Client: The site I am asking about centres on an isoleucine in a strand of a bacterial multi-ubiquitin domain-containing protein, which faces a helical minibinder of 93 residues.

The target sequence is: MAEQRPESKDGKFTYKVNGTQFDSKSEFLTAREILEMAAKASVIPGKPDEYYLQGDKRRYKDDDKIDLQEDNIFITIPNTPTPVASRNRV

The starting binder is: DEEEEEEEEEKRRKRKERKKEIRLMILYYFQQFEHLFDRLLESSDDENFRRFKKLLGKAMRFYRRNHDRMSEEQREELLSMFENFARILLRLQ

Here is the predicted structure of the unmutated complex.
């Protein structure tokens, strides 16, 4: 049995967010889905809607569909300036 | 021998993926420091100060665990960032 293809066995695909590893049964996830899993695992301190997902090739947000075979290592970036930064206090 | 070649290719793939992760984590720490430093300058309360110190500690541990997999340029950028923020942090105390 020489078919050692790296992915489609059992449909398990791995990815990382901020250095923490996650598993997916699907090759494709939206950025929202990935951020939801990160929030559930306490990898981000806020709600998923507050972040962009930065991959190696580009940024993702909301319903952007991500092919985990192309991009599977991500970090989170807050998607707006903080309320403290937008106040007129300096 | 074919098995050895496949092991060597897998090692190369793992090294490439680790380097990609290191690049992204460096970007992550730079962005986190910028964001939290701005908050600390606007409000130097104990909670913001503690969060900044904790982030610096995490980033320094990441460096120590991974510096041998970084380029010289990446190491210099991180060490310079650590020195600068640690110095500023001491003056804000």
């Amino acid at each position: 049995m020489a078919e050692q293809r790296p992915e489609s066995k059992d449909g398990k695909f791995t990815y990382k967010v901020n250095g923490t590893q996650f598993d997916s049964k699907s090759e494709f996830l939206t950025a929202r889905e990935i951020l939801e899993m990160a929030a559930k695992a306490s990898v981000i301190p806020g709600k998923p809607d507050e972040y962009y997902l930065q991959g190696d090739k580009r940024r993702y947000k909301d319903d952007d569909k991500i092919d985990l075979q192309e991009d599977n290592i991500f970090i989170t970036i807050p998607n707006t300036p903080t309320p403290v930064a937008s106040r007129n206090r300096v | 021998d074919e098995e050895e070649e496949e092991e060597e290719e897998e090692k190369r793939r793992k090294r490439k993926e680790r380097k990609k992760e290191i690049r992204l984590m460096i970007l992550y720490y730079f962005q986190q420091f910028e964001h939290l430093f701005d908050r600390l300058l606007e409000s130097s309360d104990d909670e913001n100060f503690r969060r900044f110190k904790k982030l610096l500690g995490k980033a320094m541990r990441f460096y120590r665990r991974n510096h041998d997999r970084m380029s010289e340029e990446q190491r210099e950028e991180l060490l310079s960032m650590f020195e600068n923020f640690a110095r500023i942090l001491l003056r804000l105390q």

Consultant: That isoleucine is the target's I75. The structures here are computed, and every change in binding is a model's prediction rather than a measurement. At the start, the binder's first helix makes the contacts. Its L24, L27 and Y28 gather around I75, while its E21 and R23 form salt bridges with the target's K16 and D56.

Client: Is M25K with Q32L a gain-of-affinity pair of mutations?

Consultant: No, predicted affinity falls sharply. In the starting binder, M25 rests against the target's N18 and Q32 just grazes its P78, but the variant has no reliable placement on the target. A charge in place of methionine may be unwelcome beside N18, though either mutation could be responsible. The starting design remains the current lead.

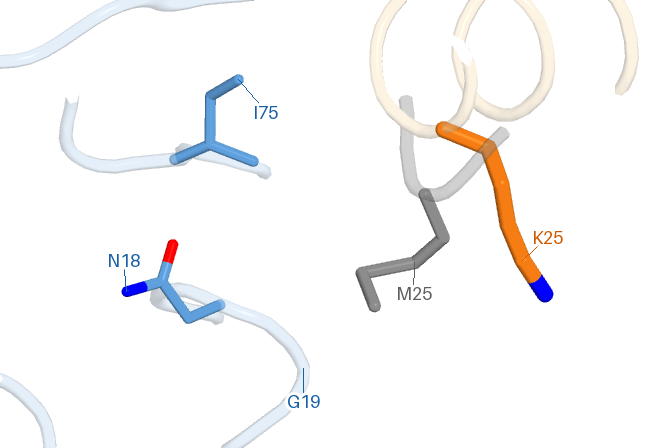
M25K near the target's N18, G19 and I75, with the old side chain gray, the new one orange and target residues blue. Each close-up shows one of several predicted models, with close polar atoms joined by dashes; the text counts only contacts that most of the models share.

Client: How does R13Y look for binding?

Consultant: Promising: predicted binding improves. R13, on the first helix, has no lasting contact, whereas the tyrosine lies against the target's R5 and P6. An aromatic ring plausibly suits those neighbours better than another positive charge. The pose also moves, so the binder's E17 gains a hydrogen bond to the target's N72 and contact with I73, while its L24 leaves D56. This variant becomes the current lead.

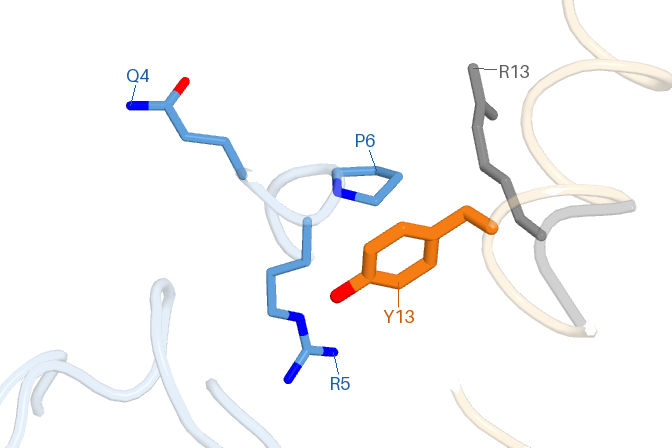
R13Y with the target's Q4, R5 and P6.

Client: Suppose someone swapped in L27T. Would that be an upgrade for binding?

Consultant: No, the prediction is more of a wash. Threonine sits against the target's I75 as leucine does, and the binder's L24 regains contact with D56. A full-sized hydrophobic side chain seems unnecessary here. The current lead keeps L27.

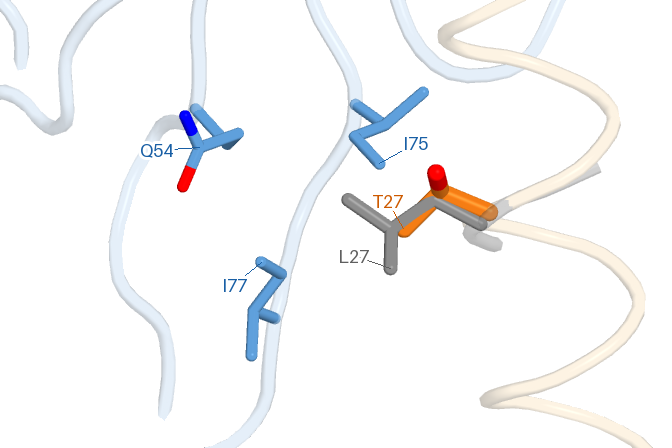
L27T with the target's Q54, I75 and I77.

Client: Is L24F a gain-of-affinity substitution?

Consultant: No, it greatly reduces predicted affinity. L24 nestles among the target's G55, I73 and I75, in the middle of the interface, and with phenylalanine no dependable bound arrangement emerges. Both side chains are hydrophobic, so the likely trouble is shape: a rigid ring may not fit where leucine does. L24 stays.

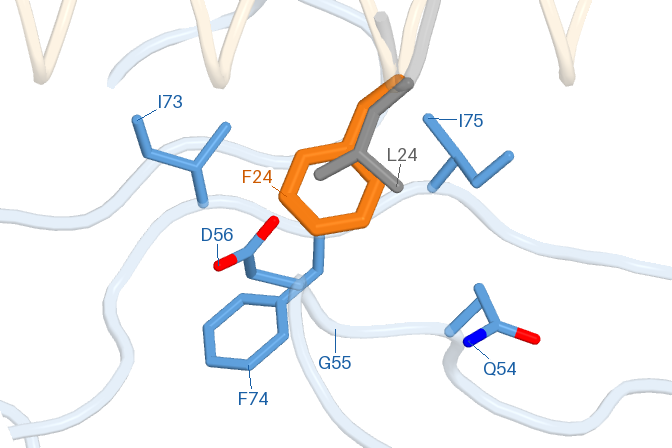
L24F laid onto the earlier design's pose, with the target's G55, D56, I73 and I75 among the residues drawn.

Client: How does E17Q together with L27R look?

Consultant: Promising, with better modelled binding. Glutamine keeps the glutamate's hydrogen bond to the target's N72 and its contact with I73, without the charge. Arginine preserves the leucine's contact with I75 and also reaches Q54, perhaps because it combines a long hydrocarbon stem with a polar tip. The pose shifts, and the binder's L24 meets D56 again. Neither mutation can take the credit alone, and both go into the current lead.

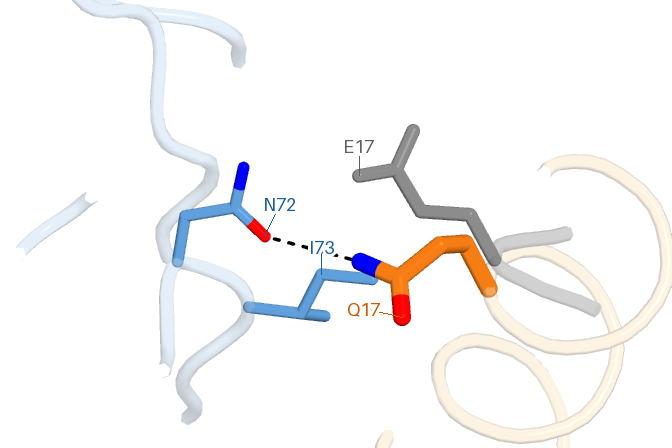
E17Q with the target's N72 and I73.

Client: Would swapping in R87H be an upgrade?

Consultant: No, predicted binding is about level. Position 87 is on the binder's third helix, where neither arginine nor histidine engages the target. The mutation is not kept.

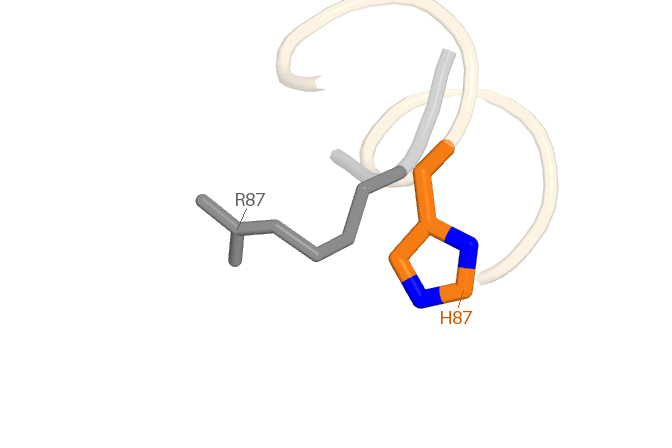
R87H, with the old binder laid onto the new pose and no target residue near enough to draw.

Client: Does E21S bring a gain in affinity?

Consultant: No, it brings a large predicted loss. The binder's E21 forms a salt bridge with the target's K16 and lies against both that lysine and I73. With serine, the binder finds no convincing position. Serine is short and neutral, so it presumably gives up the charge pairing and the packing together. E21 stays.

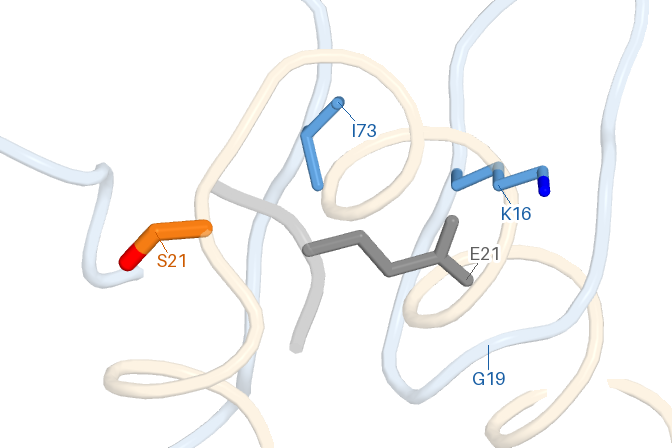
E21S laid onto the earlier design's pose, with the target's K16, G19 and I73.

Client: How does F37A look for binding?

Consultant: Unremarkable, with computed binding essentially unchanged. F37 lies farther along the first helix and has no steady hold on the target, and neither does alanine. The ring appears to add little to the interface, and the current lead stands.

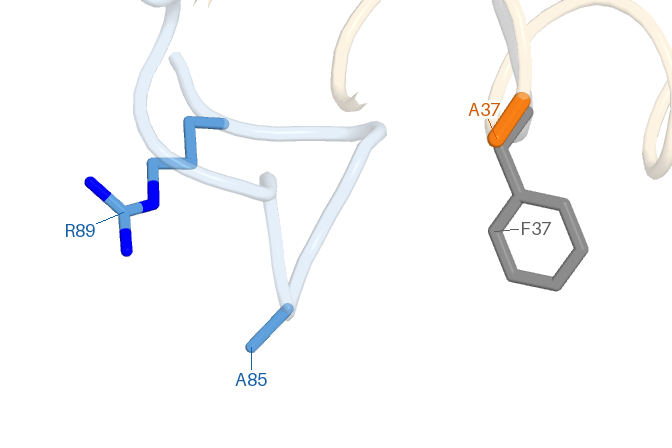
F37A with the target's A85 and R89.

Client: Suppose someone put in R23K. Is that an upgrade?

Consultant: No, it is predicted to come out even. The pose moves, but lysine makes the same salt bridge to the target's D56 as arginine. Either positive side chain seems able to serve that aspartate. The current lead retains R23.

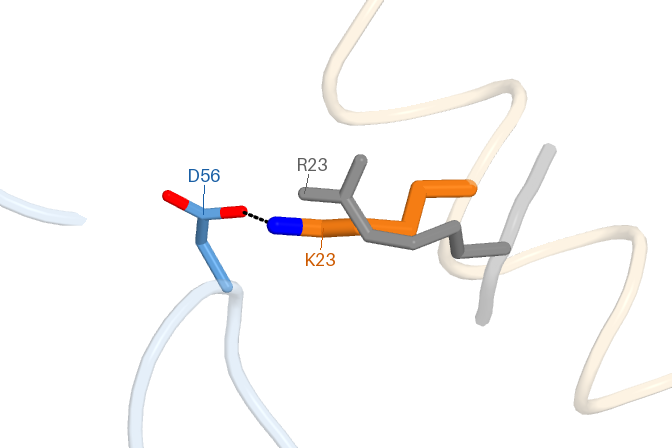
R23K with the target's D56.

Client: Is F37V a gain-of-affinity substitution?

Consultant: No, predicted affinity is much the same. Despite a shift in pose, valine makes no regular contact, just like phenylalanine and alanine at this binder position. It is not carried forward.

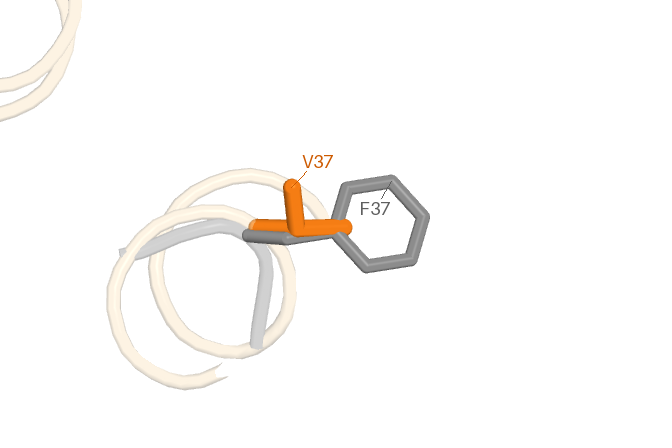
F37V, with the old binder laid onto the new pose and no target residue close enough to show.

Client: How does Q31S look?

Consultant: Promising: binding is expected to improve. In the current lead, Q31 only brushes the target's T76, I77 and P78, whereas serine settles against I77. The binder's H35 gains contact with P78, while its M25 loses contact with G19. A smaller side chain may let this part of the helix lie closer to the strand. Q31S joins the current lead.

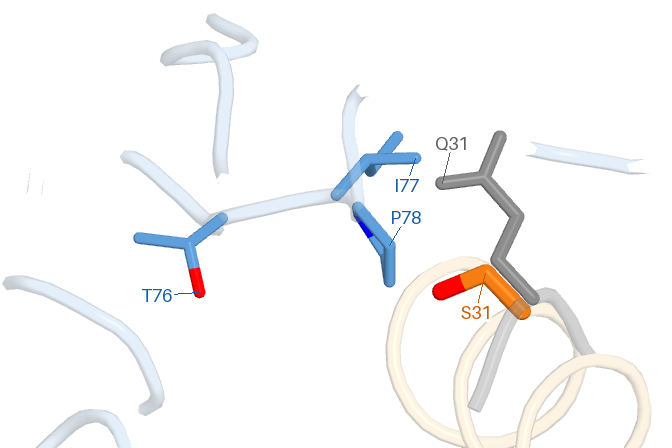
Q31S with the target's T76, I77 and P78.

Client: Suppose someone swapped in both E9G and K16R on the binder. Would that be an upgrade?

Consultant: No, more of a wash in the prediction. Both sit early in the first helix. Position 9 has no stable contact before or after, and arginine at 16 skims the target's E3 as lightly as lysine does. Neither is adopted.

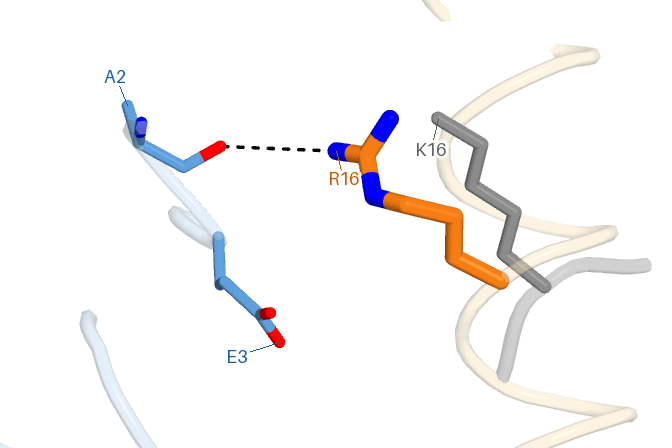
The binder's K16R with the target's A2 and E3.

Client: Is Y28R a gain-of-affinity substitution?

Consultant: No, modelled affinity drops steeply. Y28 lies against the target's N18 and I75, and the arginine variant has no trustworthy docked position. A broad aromatic ring probably covers that surface in a way a flexible, charged chain cannot. Arginine is accommodated at neighbouring position 27, so the positions around I75 are not interchangeable. Y28 stays.

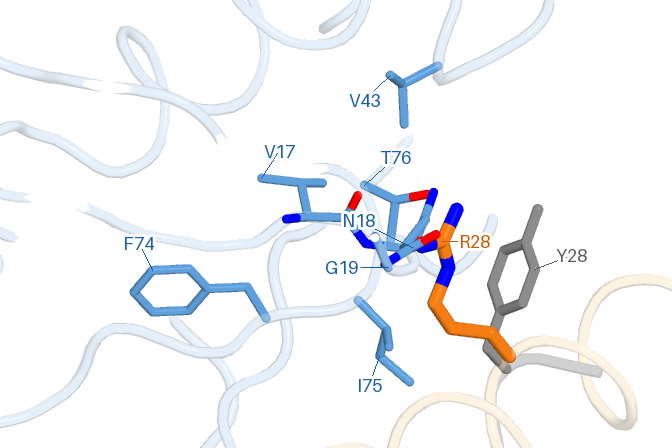
Y28R laid onto the earlier design's pose, with target residues including N18, F74, I75 and T76.

Client: How do the binder mutations K16F and M25S look together?

Consultant: Poor; predicted binding deteriorates badly. Phenylalanine loses the lysine's faint contact with the target's E3. Serine gives up the methionine's packing against N18 and only grazes I75. Both variants that replace M25 fare far worse, which suggests that it matters, but each carries a second mutation, so the case is unproven. The current lead is unchanged.

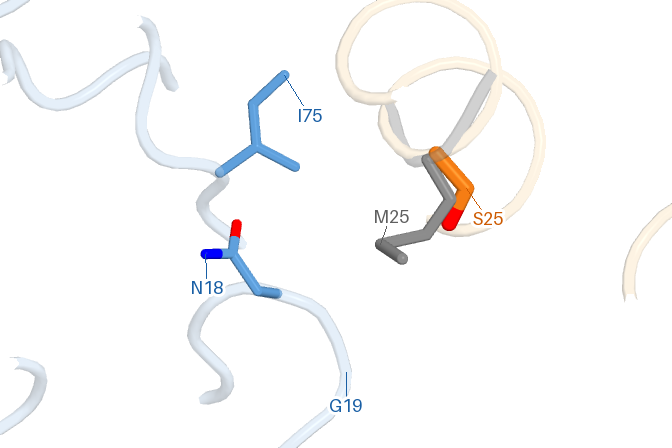
M25S with the target's N18, G19 and I75.

Client: Would L79R be an upgrade for binding?

Consultant: No, the computed result is about even. Neither leucine nor arginine at this spot on the binder's third helix holds on to the target, so the mutation is left out.

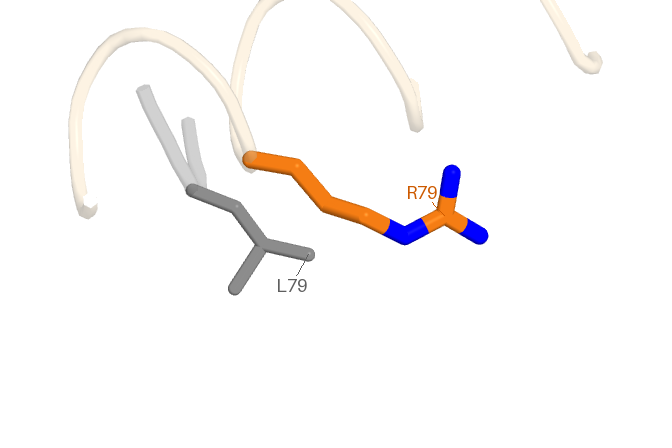
L79R, with no target residue near enough to draw.

Client: Is E9G paired with D38R a gain for affinity?

Consultant: No, expected affinity holds steady. Position 9 again makes no lasting contact. The binder's D38 has none either, and arginine there just reaches the target's T80, apparently too lightly to matter. The current lead takes neither.

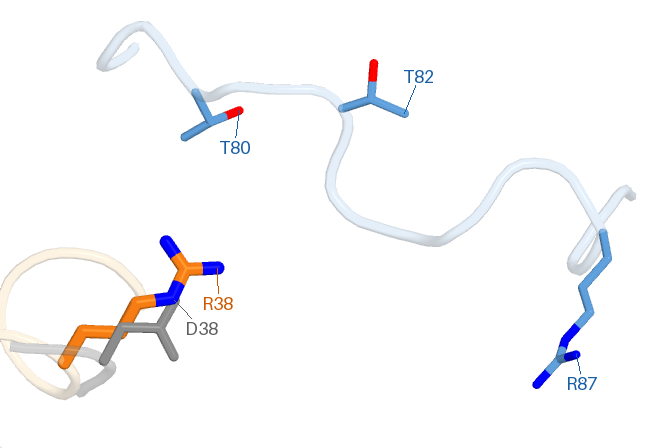
D38R with the target's T80, T82 and R87.

Client: How does S44V look for binding?

Consultant: Unremarkable, with no real predicted change. S44 sits in a binder loop that is off the interface at this position, and the more hydrophobic valine finds no partner on the target either. Serine remains.

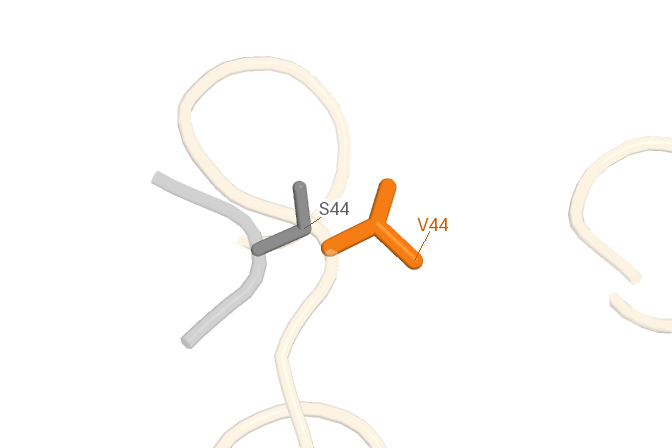
S44V, with no target residue close enough to show.

Client: Suppose someone swapped in E9G by itself. Would that be an upgrade?

Consultant: No, it is modelled as a wash. Neither side chain engages the target, in keeping with the paired variants. Glycine generally weakens helices, but no cost to the interface shows here. E9 stays.

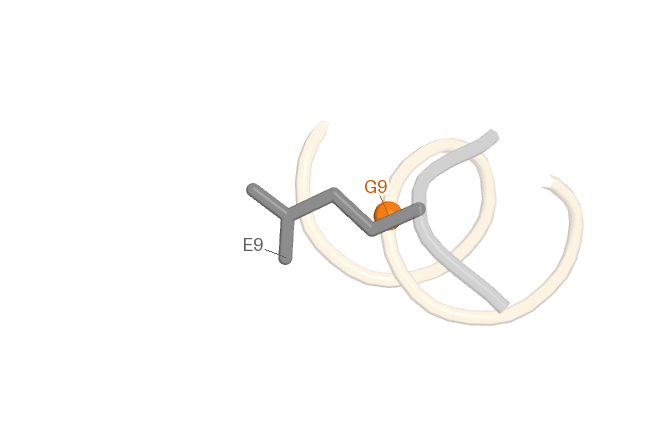
E9G, with no target residue within drawing range.

Client: Is E47K a gain-of-affinity substitution?

Consultant: No, predicted affinity is effectively unchanged. The charge reversal is on the binder's second helix, with no steady target contact either way. The binder's M25 regains contact with the target's G19, without evident benefit, and the mutation is not kept.

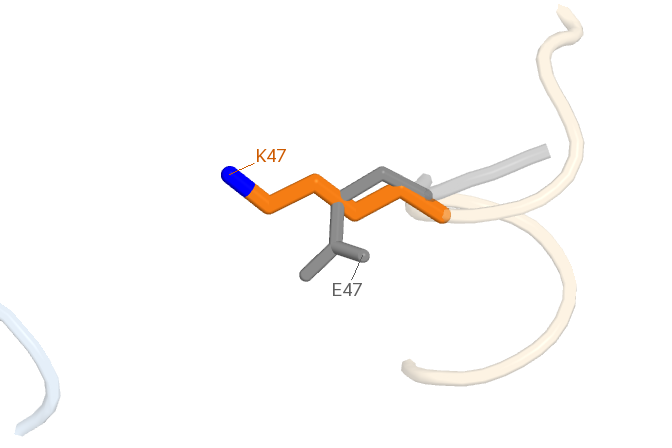
E47K, with no target residue nearby to draw.

Client: Which design comes out best overall?

Consultant: The one carrying R13Y, E17Q, L27R and Q31S. Its predicted binding is far better than that of the starting design, and its interface is modelled with confidence. In that complex, the binder's R27 also hydrogen bonds to the target's Q54. Y13 is not among the steady contacts there, so its early packing on R5 and P6 may not be the whole reason it helps.

Its sequence is: DEEEEEEEEEKRYKRKQRKKEIRLMIRYYFSQFEHLFDRLLESSDDENFRRFKKLLGKAMRFYRRNHDRMSEEQREELLSMFENFARILLRLQ

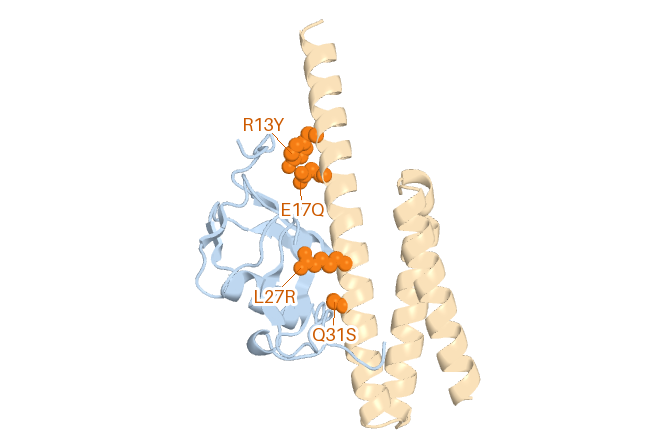
The whole final complex, with the target pale blue, the binder pale orange and side chains that differ from the start as orange spheres.

Client: So what does this target want from a binder?

Consultant: The predictions favor one helix laid across the target's I73, I75 and I77. At its centre, they favor leucine at binder position 24, fitted against G55, D56, I73 and I75, and tyrosine at 28, covering N18 and I75. Methionine at 25, against N18, is worth preserving, although that evidence comes from paired mutations.

Around this core, they favor complementary charges: glutamate at 21 for the target's K16, and arginine or lysine at 23 for its D56. Position 27 is tolerant, accepting leucine, threonine or arginine. Arginine there, reaching Q54, is favored in combination with glutamine at 17, which hydrogen bonds to N72. Toward the ends of the interface, they favor tyrosine over arginine at 13, and a small serine at 31 against I77, with the binder's H35 meeting P78.

The changes to avoid, by these predictions, are a bulky ring at 24, arginine in place of the ring at 28, and a short, neutral side chain at 21. Mutations at binder positions with little or no target contact, such as 9, 37, 38, 44, 47, 79 and 87, leave predicted binding about where it is.